Our target is a DUF4911 domain-containing protein from Thermotogales, possibly just one domain of it, and our binder is a nanobody.

The target sequence: MMKDDKLNVQEPVEYDILVKIKKEDVHILNYLLEAEDNVMNIRSFEGEYLKVIATKDTVIDAIRLLENVRNLVDLEIVALKPNTGSAG

The starting nanobody: QVQLQESGGGLVQAGGSLRLSCAASGTLSRNDIMGWYRQAPGKEREFVAAIKYDGNTLYADSVKGRFTISRDNAKNTVYLQMNSLKPEDTAVYYCAVMSISRATLEVYAYWGQGTQVTVSS

The predicted pose of the binder on its target:
């Protein structure tokens, strides 16, 4: 009998990047950054802010890319929060 | 370095049409996105349309169905066909090229000088 692996916890450290952006501009951001899905994963709004997910290995690059795209899209990074194992 | 040269703006009556052109000098990557933004006096610059090398397009909701973006990859030229023009389309239209360096994640935005489009009622 294989005991369920309670000690086999996946602990990838991911970060939620909260972004202030107009809802109508989200599809523009997605379009411009479509090829950068190895850096970040643009999700949906949680309340008034857009949620973007990055890993511990990509979060600095994700922040840099979001800051750099402000030349084309009006957005502001308002918060960065670690999270504990969202898949995907 | 990329320089953008725009043409085709002008004055037109409501319901009319204009075609904007923008030629990019220099070498563009296949990953570079070409597009158009506009800015009316006293308003924020707004996205109008963009097109990727493979022809994949995006339009602002306010112009969808009336404007058509296209590009000639051999000439590094982007076009904006504007039909059924309305007075609210009055703005300076800016050609844009966006490049993302995959090595450094720098985003380069190159802008044209702008061309005035005025739609009279």
């Amino acid at each position: 009998m294989m005991k369920d692996d309670k000690l086999n916890v996946q602990e990838p450290v991911e970060y939620d990047i909260l972004v202030k952006i107009k809802k109508e501009d989200v599809h523009i951001l997605n379009y411009l950054l479509e090829a950068e899905d190895n850096v970040m994963n643009i999700r949906s709004f949680e309340g008034e802010y857009l949620k973007v997910i990055a890993t511990k290995d990509t979060v600095i690059d994700a922040i840099r890319l979001l800051e750099n795209v402000r030349n084309l899209v009006d957005l502001e990074i308002v918060a960065l929060k670690p999270n504990t194992g969202s898949a995907g | 370095q990329v320089q953008l040269q725009e043409s085709g703006g002008g004055l037109v009556q409501a319901g009319g049409s204009l075609r904007l052109s923008c030629a990019a000098s220099g070498t563009l990557s296949r990953n570079d996105i070409m597009g158009w933004y506009r800015q009316a006096p006293g308003k924020e610059r707004e996205f109008v349309a963009a097109i990727k090398y493979d022809g994949n397009t995006l339009y602002a909701d306010s112009v969808k169905g009336r404007f058509t973006i296209s590009r000639d990859n051999a000439k590094n030229t982007v076009y904006l066909q504007m039909n059924s023009l309305k007075p609210e389309d009055t703005a300076v239209y800016y050609c844009a090229v966006m490049s993302i360096s995959r090595a450094t994640l720098e985003v380069y935005a190159y802008w044209g000088q702008g061309t005035q489009v005025t739609v009279s009622s």

The site is mostly helical. One stretch of the target presents H27, I28, Y31 and L32, followed by a loop with acidic E34 and E36. Another runs from D61 through L65 and N68 to L72. Numbering is sequential along each chain, without an antibody scheme.

Every structure and binding effect here comes from computation, and none has been measured. Each design edits the best so far, which we call the working design.

## Design 1: D54S and L105T

We begin with D54S in CDR2, where the aspartate has no steady target contact, and L105T in CDR3, where the leucine rests against the target's D61. The affinity forecast is up, so this becomes the working design.

S54 still makes no lasting contact. T105 meets the target's D61, R64 and L65 and forms a backbone hydrogen bond to N68. A small polar residue may suit this charged patch, though either edit could be responsible.

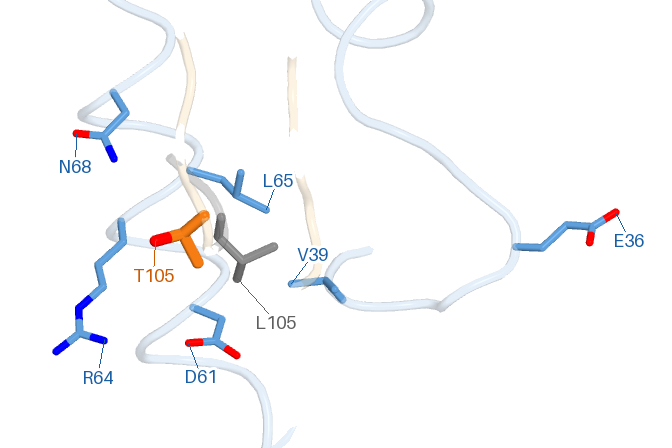
L105T beside target D61, R64, L65 and N68, with the old side chain gray, the new one orange and target residues blue. Throughout, dashed lines are the polar contacts of just the one model drawn; only those that persist from model to model count as bonds in the text.

## Design 2: N56D and T105L

N56D changes a CDR2 residue with a backbone hydrogen bond to the target's Y31, while T105L undoes the threonine we just placed. When modelled, the pair hurts binding.

D56 keeps that bond but brings negative charge near the target's E34. L105 touches the target's V39 and D61 and gives up R64 and L65. Repulsion and altered packing are both plausible costs.

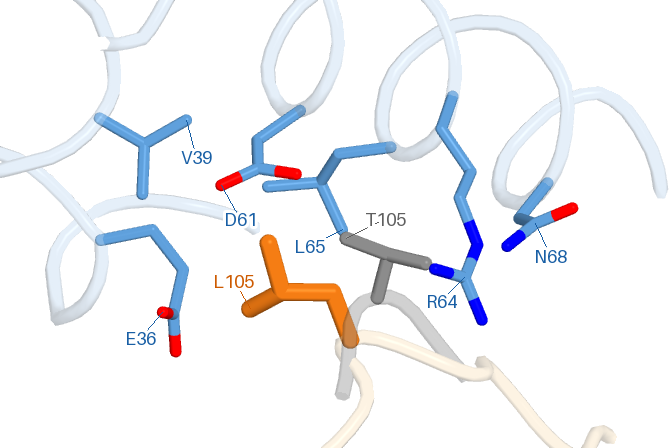
T105L among target V39, D61, R64, L65 and N68.

## Design 3: I51R and K52M

Next come I51R and K52M in CDR2. Both original residues make backbone hydrogen bonds to the target's Y31, and K52 also lies against it and bonds to its backbone. With these edits, the binder is expected to fall far behind the working design.

No reliable pose emerges. Methionine lacks lysine's hydrogen-bonding amino group, and arginine may disturb the strand at 51.

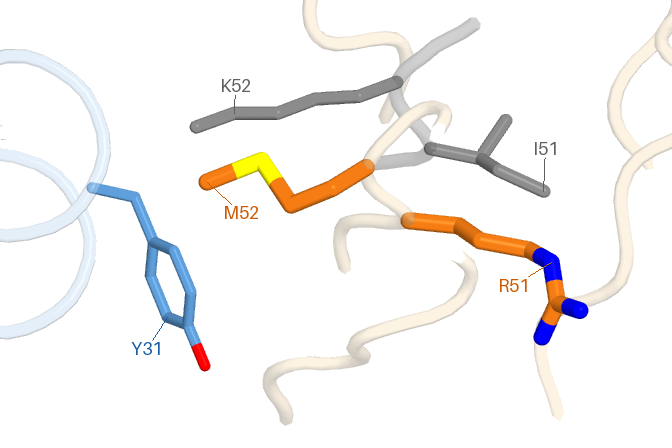
K52M and I51R near target Y31.

## Design 4: I33E and V107D

I33E replaces a CDR1 residue touching the target's Y31 and L32; V107D replaces a CDR3 residue touching its N68 and V69. The predicted binding outcome is a large loss.

The complex cannot be modelled with confidence. Both edits put a charge against partly greasy surface, where shedding water is probably costly.

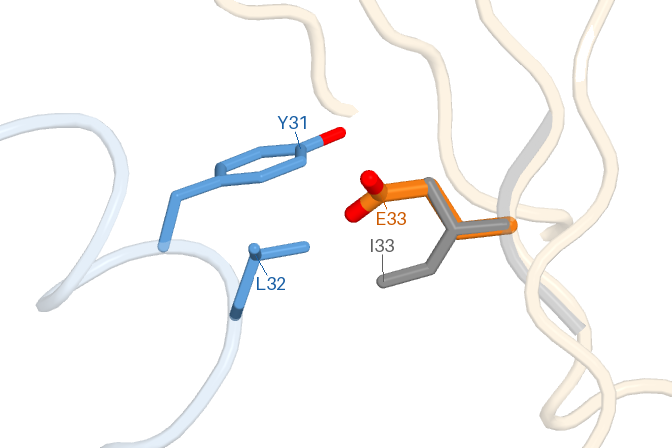
I33E by target Y31 and L32, with the variant overlaid on the earlier pose.

## Design 5: A50L and T57M

Back in CDR2, we have A50L and T57M. A50 sits against the target's Y31 and makes a backbone hydrogen bond to it, while T57 only grazes it. Computed affinity goes down.

L50 still touches Y31, but the bond is gone, and M57 remains peripheral. The larger leucine may hold the backbone away from the tyrosine.

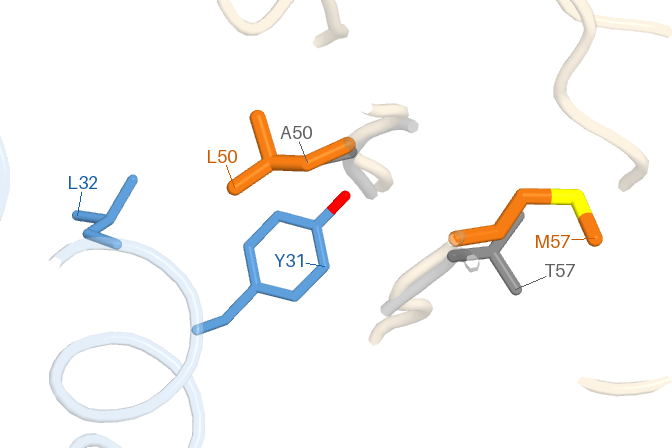
A50L and T57M near target Y31 and L32.

## Design 6: L58F and T105V

L58F enlarges a CDR2 residue lying across the target's H27, I28 and Y31. T105V removes the hydroxyl beside the target's D61, R64 and L65. The calculation has this pair hurting binding badly.

The nanobody adopts a different pose, with F58 against the target's K20, Y49, E76 and V78, and V105 against I60 and R64. Perhaps the original site cannot accommodate the ring, or the hydroxyl matters.

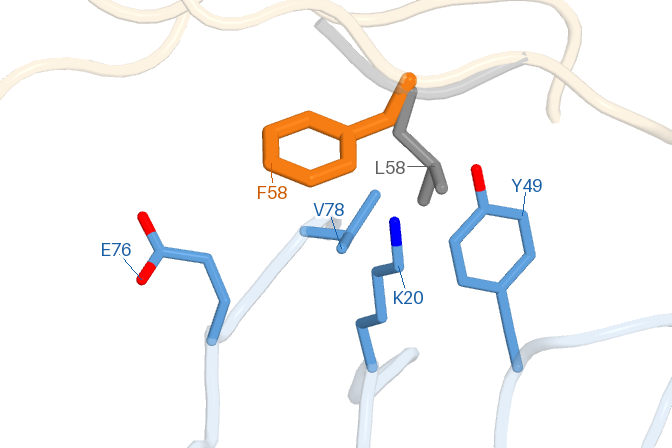
L58F with target K20, Y49, E76 and V78, with the old binder overlaid on the new pose.

## Design 7: A50M and K52N

A50M and K52N alter two CDR2 residues that both touch and hydrogen-bond to the target's Y31. Carrying them, the binder is predicted to underperform the working design by a wide margin.

No convincing pose is found. Methionine may crowd the tyrosine, and asparagine probably lacks lysine's reach.

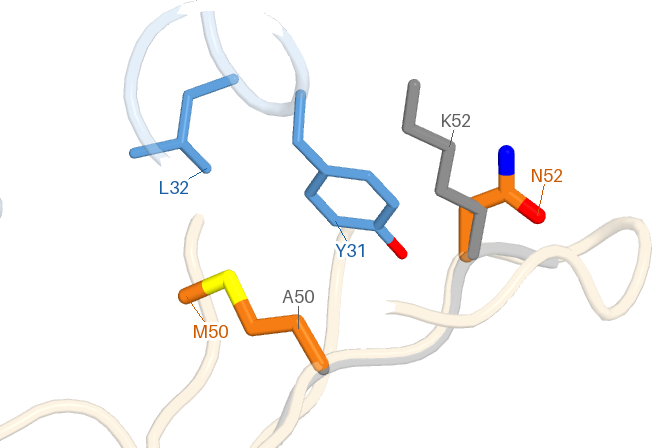
K52N and A50M by target Y31 and L32, with the variant superposed on the earlier pose.

## Design 8: Y53R and L58G

Y53R changes a CDR2 residue with no stable target contact, and L58G removes the side chain covering the target's H27, I28 and Y31. Against the working design, the computed result is a gain, and we carry both forward.

R53 finds no steady partner, and G58 only brushes Y31. Elsewhere, the binder's framework D61 now hydrogen-bonds to the target's H27, its Y37 meets L72, and its R102 meets E34. Removing bulk may let the surfaces settle together, although arginine's charge could also help near an acidic loop.

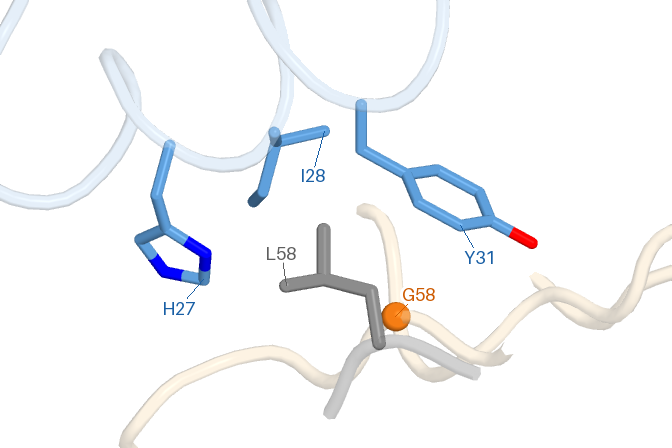
L58G opposite target H27, I28 and Y31.

## Design 9: Y59S and I100L

Y59S shrinks a CDR2 residue that skims the target's H27, and I100L reshapes a CDR3 residue resting on its L32. Predicted affinity drops sharply.

There is no dependable pose, and these modest contacts do not explain why. Isoleucine's branching may matter, or Y59 may support the nanobody's own structure.

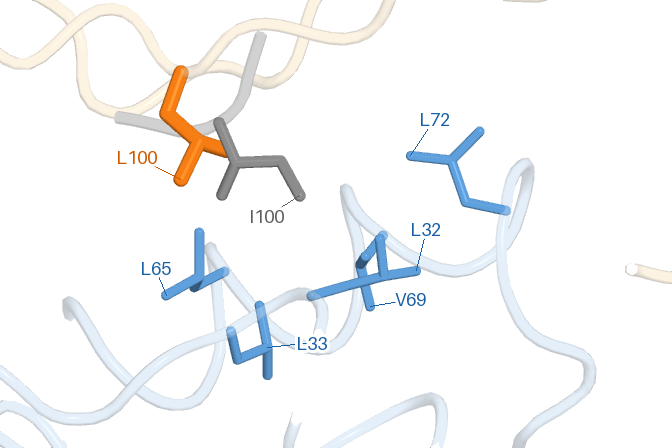
I100L among target L32, L33, L65, V69 and L72, with the variant placed on the earlier pose.

## Design 10: T57P and Y108N

Now take T57P in CDR2, where threonine hardly reaches the target's Y31, and Y108N in CDR3, where tyrosine has no persistent contact. In the model, these help binding, giving us a new working design.

Neither new residue adds a contact. The binder's I33 picks up the target's L32, while R102 loses its packing against E34. Proline might stiffen CDR2 usefully, but the contacts leave the gain unexplained.

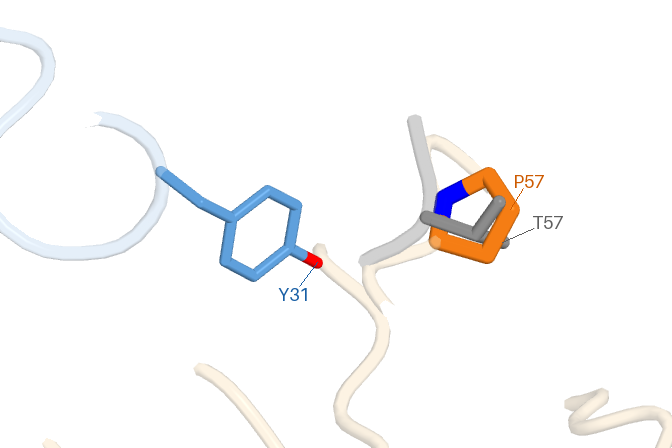
T57P near target Y31.

## Design 11: M98V and R102E

M98V and R102E both fall in CDR3. M98 lies on the target's L72; R102 touches L65 and holds E34 through a salt bridge and a hydrogen bond to its backbone. With this pair, we expect far weaker binding than the working design's.

The pose changes: V98 meets the target's Y15, L80 and P82, and E102 just grazes R64. Reversing the charge opposite E34 is a likely cause, though shortening M98 may contribute.

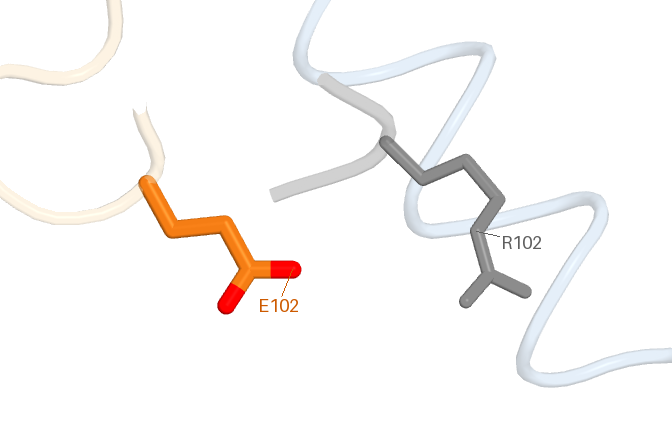
R102E, with the old binder overlaid on the new pose and no target residue close enough to draw.

## Design 12: G58L and S101F

G58L restores leucine where glycine brushes the target's Y31, and S101F enlarges a CDR3 residue at the edge of its L65. The modelled binding outcome is a loss.

L58 again covers H27, I28 and Y31, while F101 remains marginal. Hydrogen bonds from the binder's D61 to H27 and from its I51 to Y31 disappear. Leucine's packing may come at the expense of its neighbours.

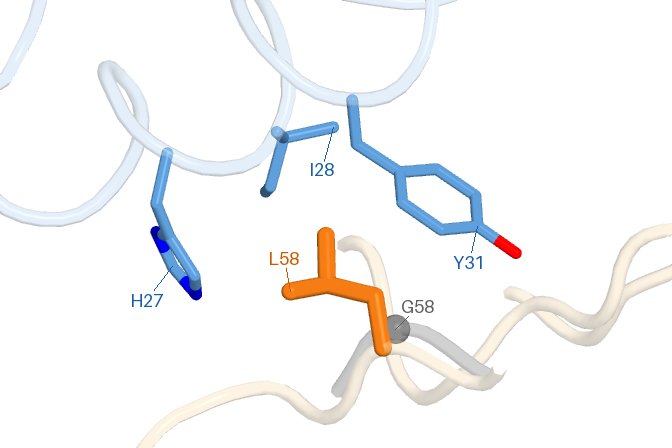
G58L against target H27, I28 and Y31.

## Design 13: P57A and V107A

P57A replaces the proline skirting the target's Y31, and V107A trims the valine touching its N68, V69 and L72. The affinity prediction points down.

A57 stays peripheral. A107 gains a backbone hydrogen bond to the target's N71 but no longer reaches L72, and the binder's K52 and R102 each loosen their hold on E34. Lost hydrophobic contact or a more flexible CDR2 could account for this.

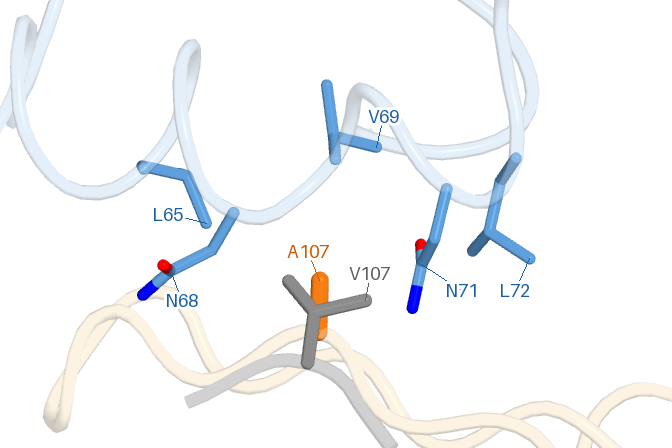
V107A beside target L65, N68, V69, N71 and L72.

## Design 14: N56L and G58W

In CDR2, N56L replaces a residue with a backbone hydrogen bond to the target's Y31, and G58W replaces the glycine that brushes it. Together they are computed to hurt binding severely.

No trustworthy pose results. Tryptophan probably overfills this space, though losing the polar asparagine may also count.

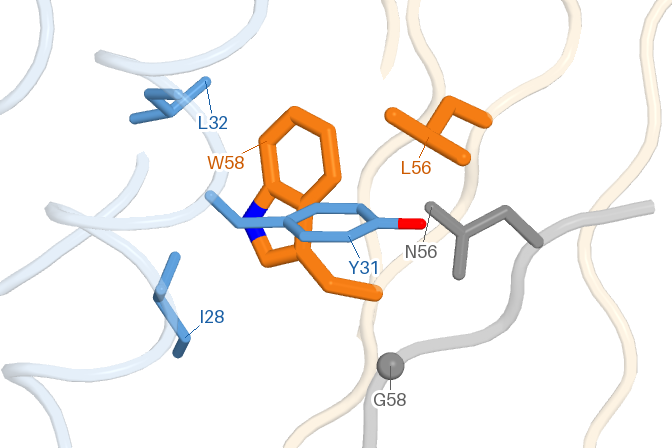
G58W and N56L near target I28, Y31 and L32.

## Design 15: G58L and V107I

G58L again fills the space by the target's Y31, this time with V107I, which lengthens the valine on its N68, V69 and L72. So edited, the binder is predicted to trail the working design badly.

L58 regains its old contacts, and once more the bond from the binder's D61 to the target's H27 vanishes. I107 reaches L65 and makes a backbone hydrogen bond to N71, but leaves L72. Since alanine also loses L72, valine may be the size that fits, although neither substitution appears alone.

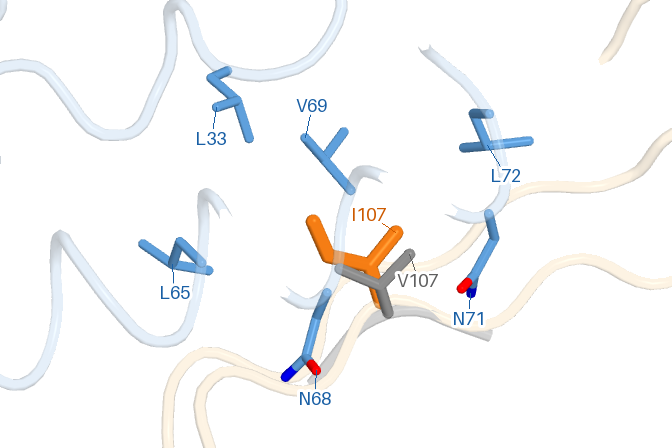
V107I among target L65, N68, V69, N71 and L72.

## Design 16: I51W and T105W

I51W changes the CDR2 residue whose backbone bonds to the target's Y31. T105W changes the threonine that touches the target's D61, R64 and L65 and has a backbone bond to N68. The predicted outcome is a heavy loss.

The model settles on no confident pose. Either tryptophan could be too bulky for its surroundings.

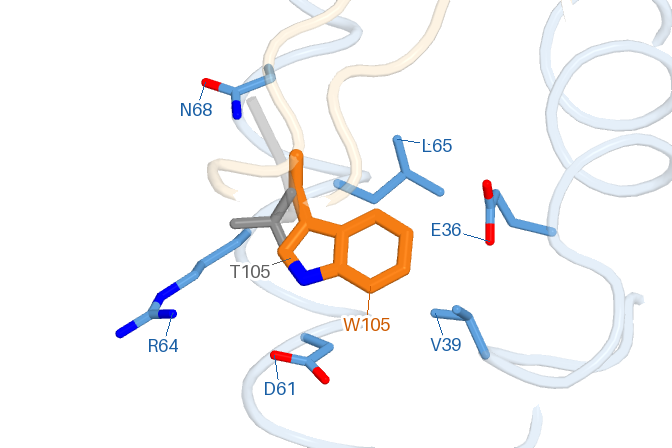
T105W near target D61, R64, L65 and N68.

## What this target wants

The best overall is design 10, carrying Y53R, D54S, T57P, L58G, L105T and Y108N. It is predicted to bind far better than the start, with a confidently modelled interface.

Its sequence: QVQLQESGGGLVQAGGSLRLSCAASGTLSRNDIMGWYRQAPGKEREFVAAIKRSGNPGYADSVKGRFTISRDNAKNTVYLQMNSLKPEDTAVYYCAVMSISRATTEVNAYWGQGTQVTVSS

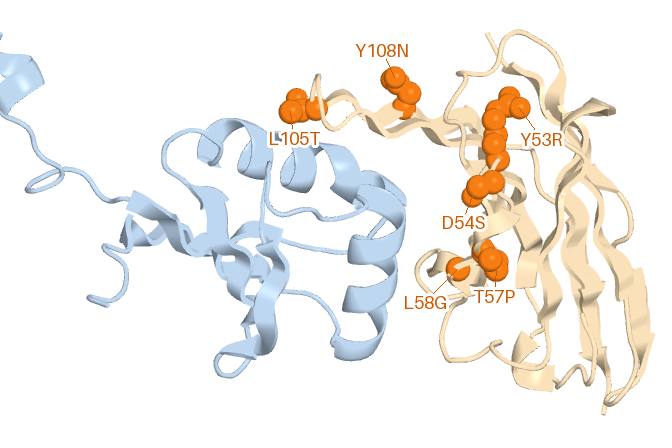
The final complex, with the target pale blue, the binder pale orange and side chains that differ from the start as orange spheres.

Because edits come in pairs, preferences at single positions remain inferences. The predictions favor a close fit around the target's Y31, with hydrogen bonds from the binder's A50, I51, K52 and N56. Position 50 seems best small, and 58 best as glycine, which accompanies a bond from the binder's D61 to the target's H27. Opposite the target's E34, they favor positive K52 and R102.

They also favor hydrophobic cover for the target's I28, L32, V69 and L72, supplied by the binder's I33, F47, M98, I100 and V107, with framework Y37 and W111 joining at L72. The binder's Y37 and R45 add hydrogen bonds to the target backbone at L72 and N71, and small, polar T105 suits the patch by the target's R64.

What the predictions discourage is extra bulk at binder positions 50, 51, 58 and 105, negative charge near the target's E34, and charged side chains on its hydrophobic surface.